# Fitting a helical minibinder to a permease

A tryptophan sits between two prolines in a loop of our target, a permease. Tryptophan has the largest side chain of the standard amino acids, with a flat ring for packing and an NH group that can donate a hydrogen bond.

The target sequence, which may be a single domain of the protein: MSTHDVGLNELTEVVVRSQDNQAVRVRFCDRFRPDEDCVHYAIEACALGLHARVDEVVAWIWDADLAPFLEELARDFRGWDGERVWQNNDHDLTLRAVFRSGGHVGLTWTLRPWPTAAGGWEGSVTTWLEAGEQMSALATDLRHFLHGNWSDRG

The starting design, an 88-residue minibinder: PSEEIRLLAENIDRFEEYYRVLKEGQDPGIIAEIFEKAREIVEEVDDLDEFNDAMYREFLEIFPSPEEAYKEFKPFLYALVKFLRSLQ

The predicted pose of the binder on its target:
Amino acid sequence: MSTHDVGLNELTEVVVRSQDNQAVRVRFCDRFRPDEDCVHYAIEACALGLHARVDEVVAWIWDADLAPFLEELARDFRGWDGERVWQNNDHDLTLRAVFRSGGHVGLTWTLRPWPTAAGGWEGSVTTWLEAGEQMSALATDLRHFLHGNWSDRG
Amino acid sequence: PSEEIRLLAENIDRFEEYYRVLKEGQDPGIIAEIFEKAREIVEEVDDLDEFNDAMYREFLEIFPSPEEAYKEFKPFLYALVKFLRSLQ
């Protein structure tokens, strides 16, 4: 890590693009910290014919943390069997990860505005990344987005 | 009912006070209406998922549009999670 790069400006968003189709993407944005217990952010998912957004996804400090989940996936560059699953506390974001031969990780991002009694929606996109370098870069970016040293922008 | 629902029912007045502080710019009559329904619902449900679903339906009735109901329900859910955590 460069001692000159604090990364603060690059952390206003993280974009995950599928390597096989750049139009398939997930965007983390609009982050803020209302207090010391959580981070809020918006997530967008895009694919052909789909544009979905959930505002104010909450990452609570006591919940299953997305950053170490991604870091584990990145460390397992040799692969795993089946699905690995992560979900935030409010269930409006779910991530499912599969490993395919040839060193590709499929990340299926499911957006679901939190539970409704009836008639809610959900949408999913899958972004394909190379195990190793691309997964490591994603894990690093999301750790900084979620947990980095933020300062007010003046 | 779950322990969370029992704790909420026992502490609903304190939760209302906490929520009122968070929403100090909000119409006191709207907060009163929210908690009138919350007191009814907390006695009828078995867990927080049911409570949250029922409360969202009430927000759809209390607020003038689905957009406003959604915008206002997120802070309510936030406050509920923080309040219940503070009792632990």

Each round applies script-chosen mutations to the best design so far, called the reference, and compares the variant with it. All structures and binding changes come from a computer model's assessment of each variant, and none is measured.

## Helices 3 and 4 of the binder

Round 1 makes D53S and R57T in binder helix 3 and K74R in helix 4, and the modelled interface stays about the same. Two charged side chains become small hydroxyl-bearing ones, while position 74 stays positive. The model cannot place either design reliably on the target, so the start remains the reference.

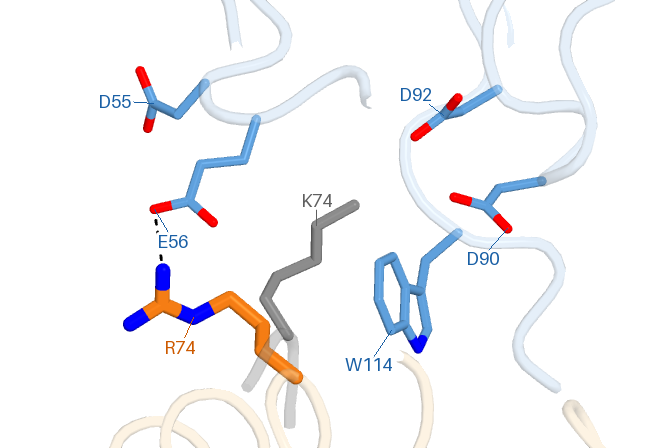
K74R, with the old side chain in gray, the new one in orange and target residues D55, E56, D90, D92 and W114 in blue. The close-ups each come from a single predicted structure, whose polar contacts are dashed; the text counts only contacts that most of the models share.

With R57L and K74H in round 2, the modelled interface deteriorates. Both mutations remove positive charge, which might be unhelpful against an acidic target, but there is no dependable pose to check that idea against.

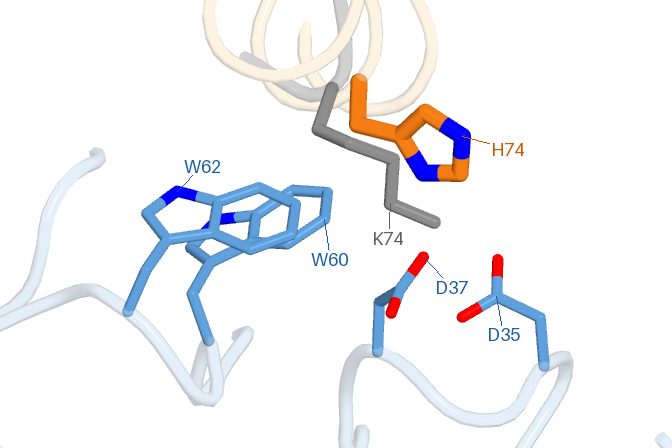
K74H near target D35, D37, W60 and W62, with the old binder laid onto the new pose.

Round 3 tries Y70T and K82H in helix 4, and again the modelled interface deteriorates. An aromatic ring gives way to a small branched side chain, and a lysine to a mostly neutral histidine. The binder's placement is still too uncertain to say which matters.

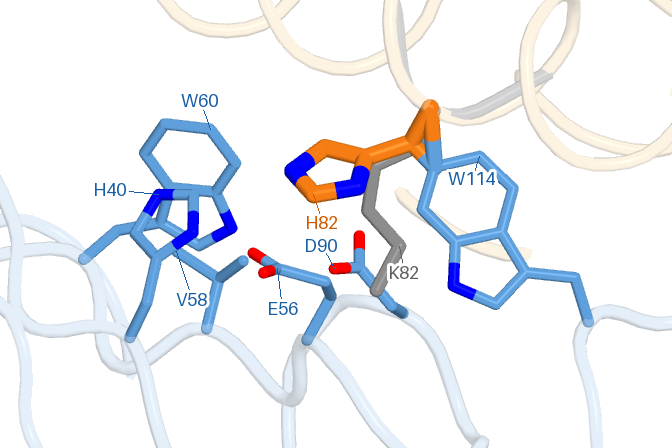
K82H with target H40, E56, V58, W60, D90 and W114, the old binder superimposed on the new pose.

Y78F and R85S, also in helix 4, make up round 4. The modelled interface deteriorates. The binder loses a hydroxyl and a long positive side chain, but no trustworthy contacts are available to explain the result.

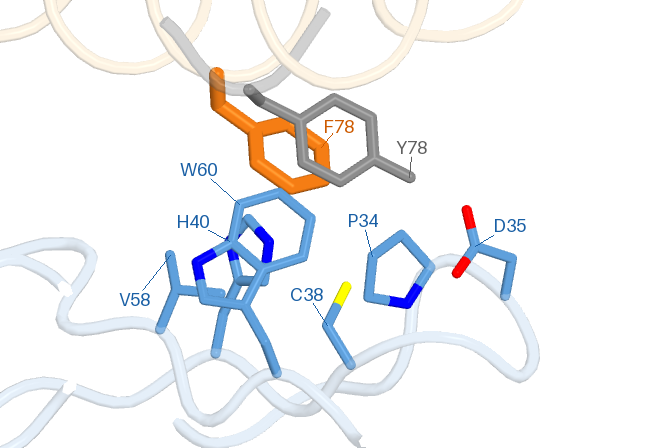
Y78F beside target P34, D35, C38, H40, V58 and W60.

## The target's tryptophans and aspartates

Round 5 pairs N52S in helix 3 with L77R in helix 4, and the modelled interface improves. The binder now takes a well-defined position, with both new side chains resting against target W114, the tryptophan between the prolines. Binder R77 also forms a salt bridge with target D90.

Arginine plausibly suits this spot because it can lie along a ring while its charged tip reaches a carboxylate, whereas leucine offers only packing. The mutations arrive together, so neither gets sole credit. Both enter the reference.

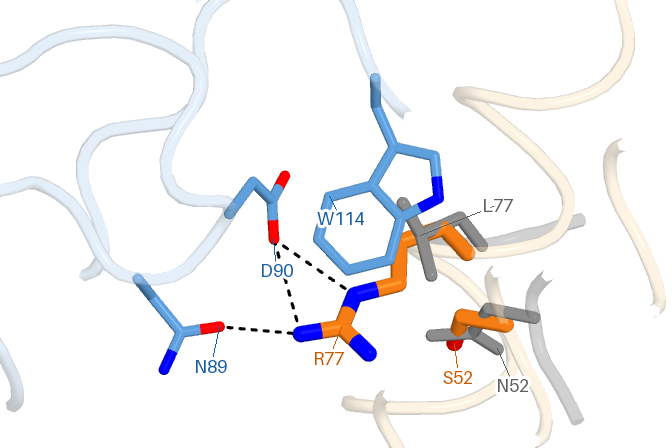
L77R and N52S with target N89, D90 and W114.

In round 6, K82R and R85N alter the far end of helix 4, and the modelled interface deteriorates. In the reference, binder K82 forms salt bridges with target loop residues D35 and D37, and binder R85 leans on target W62. The variant has no reliable pose. Asparagine may be too short to reach the tryptophan, or arginine may fit the aspartates less well than lysine despite having the same charge.

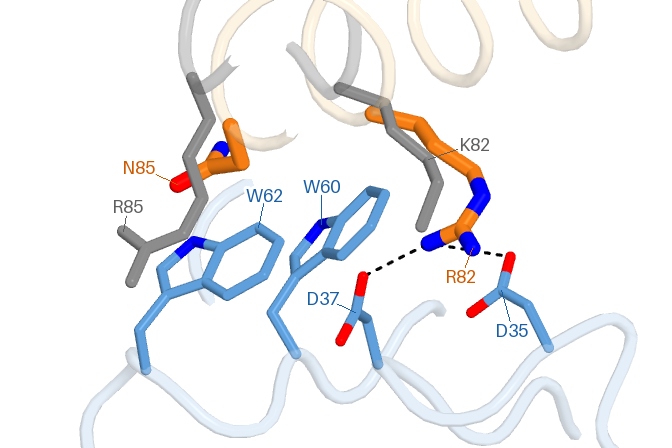
K82R and R85N with target D35, D37, W60 and W62.

Round 7 introduces F73Y and K82D, and the modelled interface deteriorates sharply. The model again loses track of where the binder belongs. Aspartate at binder position 82 would face target D35 and D37, probably turning attraction into repulsion. Binder F73, in helix 4, normally packs against target W114, and an added hydroxyl there may carry its own cost.

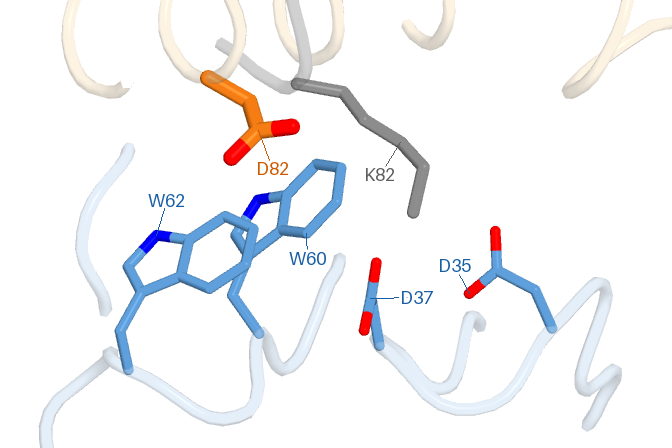
K82D alongside target D35, D37, W60 and W62.

Helix 3 receives D53F and Y56R in round 8. The modelled interface deteriorates. Binder D53 only grazes target W114 and P115, while the phenylalanine settles against target P115 and T116. At binder position 56, arginine keeps the tyrosine's contact with target W114 but trades P115 for T116.

Elsewhere, binder Y70 leaves target P113, and binder R77 comes off target W114 while gaining a hydrogen bond to the backbone of target N89. The new packing on helix 3 seems to come at the expense of helix 4.

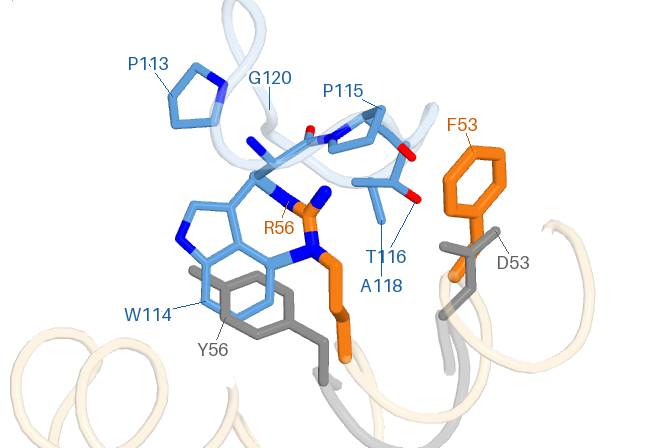
Y56R and D53F with target residues including P113, W114, P115 and T116.

Round 9 combines R77P with Y78S, and the modelled interface deteriorates severely, leaving no dependable pose. Proline cannot reproduce the arginine's contacts with target D90 and W114, and it tends to break helices. Serine is probably too small to replace binder Y78, which lies against target strand residues H40 and W60 and hydrogen-bonds to target D35. Either loss could be enough.

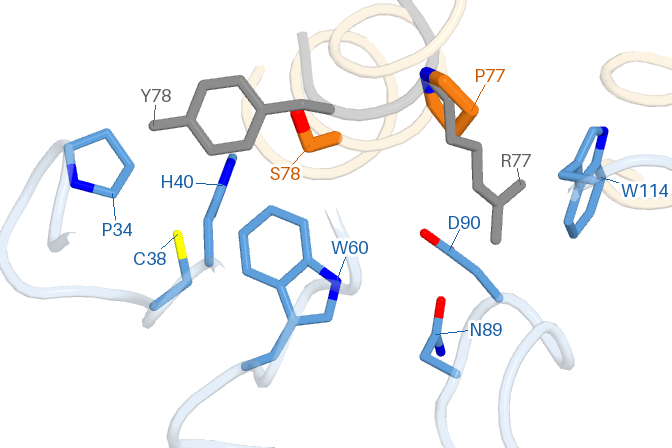
Y78S and R77P laid onto the earlier design's pose, with target residues including H40, W60, D90 and W114.

## Around the target's W114 loop

Round 10 brings R57E in helix 3 together with P75A and S86E in helix 4, and the modelled interface improves. The contacts do little to explain it. Binder position 57 goes from brushing target A117 and A118 to brushing T116 and A117, and position 75 has no lasting contact in either form. Binder E86 even puts a negative charge near target D37, where the serine had no steady partner.

Binder Y56 does gain packing against target T116, as does binder K82 against target D35. Replacing a proline with alanine may steady helix 4, though no variant tests that alone. All three mutations are carried forward.

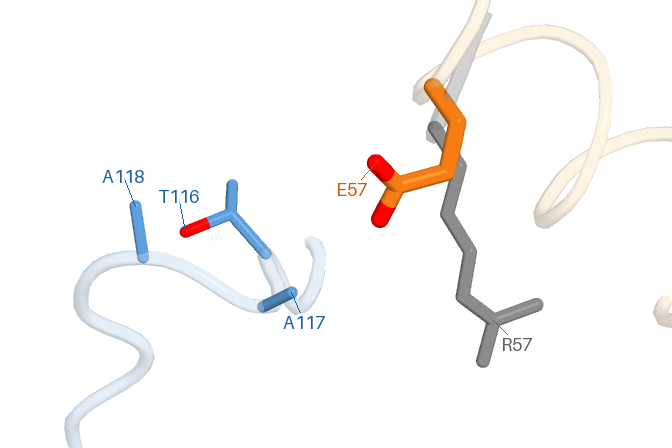
R57E next to target T116, A117 and A118.

After L60N, Y70M and R85W in round 11, the modelled interface deteriorates. Binder L60, in helix 3, rests on target T116, and the more polar asparagine gives up that contact. The other two keep their partners: binder M70 still meets target P113 and W114, and binder W85 still meets target W62.

Meanwhile, binder K74 exchanges its salt bridge with target D90 for a hydrogen bond to the backbone of target D55, and binder K82 stops packing against target D35. Lost packing and lost charge pairing may both contribute.

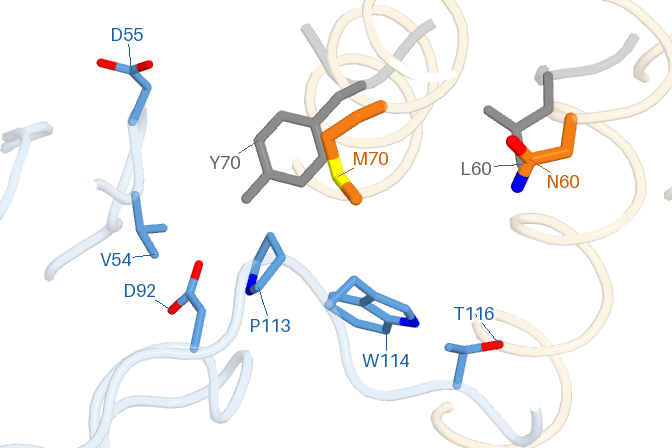
Y70M and L60N with target V54, D55, D92, P113, W114 and T116.

Round 12 tests D53W and F73Y, and the modelled interface deteriorates greatly. In the current reference, binder D53 hydrogen-bonds to target W114 and binder F73 packs against the same residue. The variant cannot be placed with confidence. Tryptophan at position 53 adds bulk and removes the carboxylate that likely accepts the bond. F73Y has now appeared in two large setbacks, but each time with another plausible culprit.

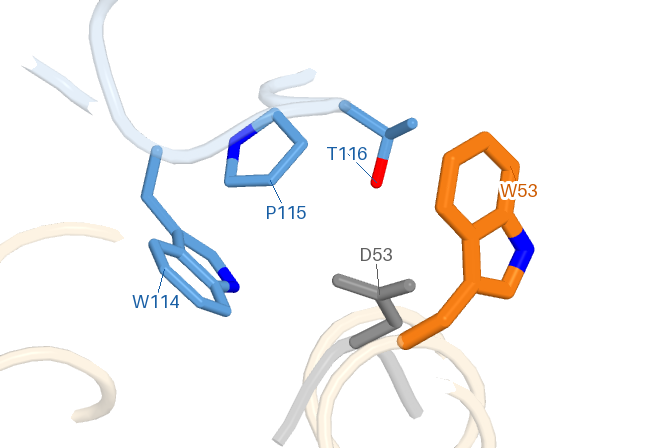
D53W with target W114, P115 and T116.

D53V and R77W follow in round 13, where the modelled interface deteriorates steeply. Valine loses the hydrogen bond to target W114 and finds no stable partner. Binder W77 still lies against that tryptophan but cannot form the salt bridge with target D90.

Binder Y56 also slips off target W114. New contacts from binder Y70 to the target W114 backbone and from binder F73 to target P115 do not make up the difference. The result suggests that hydrophobic packing alone is not enough around this loop.

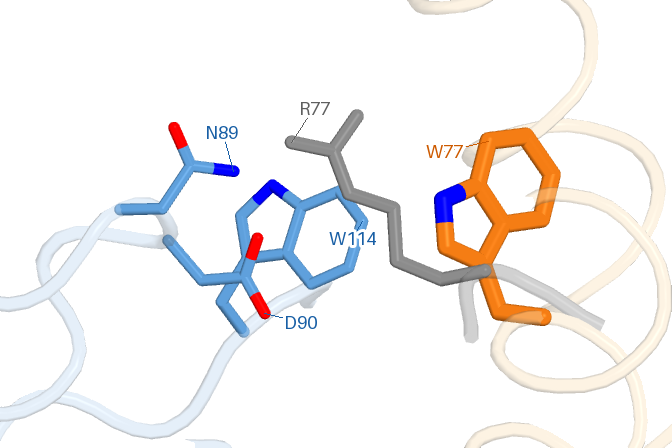
R77W with target N89, D90 and W114.

## The target's strands and the binder's periphery

Round 14 makes Y56H and Y78L, and the modelled interface deteriorates by a wide margin. In the reference, binder Y78 spans target P34, C38, H40 and W60 and hydrogen-bonds to target D35. Leucine, lacking both ring and hydroxyl, keeps only the W60 contact.

Histidine at binder position 56 stays on target W114, swapping the packing against target T116 for a hydrogen bond to the P115 backbone. The loss at position 78 looks like the larger one, although the pair cannot be separated here.

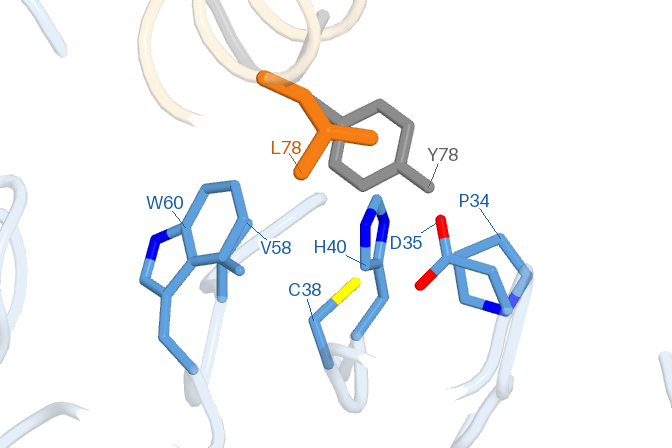
Y78L with target P34, D35, C38, H40, V58 and W60.

Round 15 places E3R in helix 1 and K71R in helix 4, and the modelled interface improves. Neither position holds a steady contact with the target before or after, so the effect is presumably indirect. Binder E57 now packs against target A117 and hydrogen-bonds to its backbone, and binder Y70 bonds to the backbone of target W114, while binder K82 loses its packing against target D35. A less negative binder may suit this acidic target, but that remains a guess. Both mutations are kept.

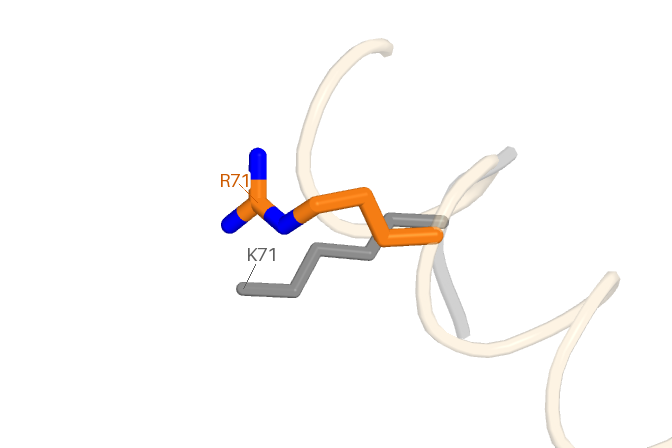
K71R, with no target residue close enough to be drawn.

## The interface as a whole

The round 15 design is the best overall. It carries E3R, N52S, R57E, K71R, P75A, L77R and S86E, and its modelled interface is confidently placed and far better than that of the start.

Its sequence: PSREIRLLAENIDRFEEYYRVLKEGQDPGIIAEIFEKAREIVEEVDDLDEFSDAMYEEFLEIFPSPEEAYREFKAFRYALVKFLRELQ

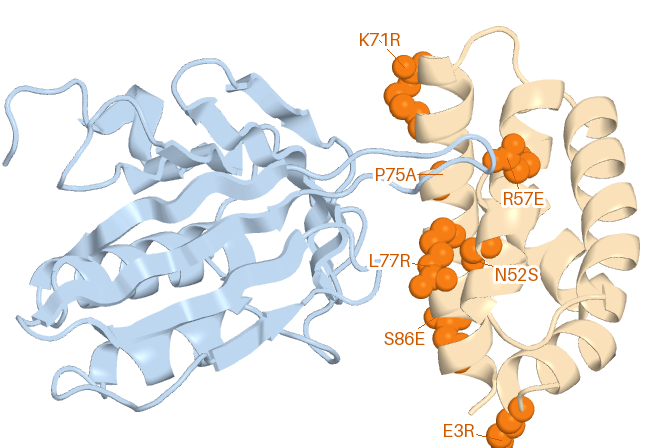
The whole final complex, with the target in pale blue, the binder in pale orange and side chains that differ from the start as orange spheres.

The predictions favor a binder that surrounds target W114 with both packing and polar groups. In this design, aromatic Y56, Y70 and F73 and a small S52 supply the packing, and D53 adds a hydrogen bond. Binder L60 and E57 extend the contact along the loop to target T116 and A117. On the target's strands, the favored arrangement is a tyrosine at binder position 78, with a hydrophobic V81 against target W60 and a long R85 against target W62.

They also favor positive side chains on helix 4 opposite the target's acidic loops: K74 for target D90 and D92, R77 for target D90 and nearby N89 and W114, and K82 for target D35 and D37.

Because mutations always come in groups, the warnings are inferences. The predictions argue against hydrophobic replacements for binder D53, losing the tyrosines at 56, 70 or 78, adding a hydroxyl to F73, putting proline in helix 4, and removing or reversing the positive charges that face the target's aspartates.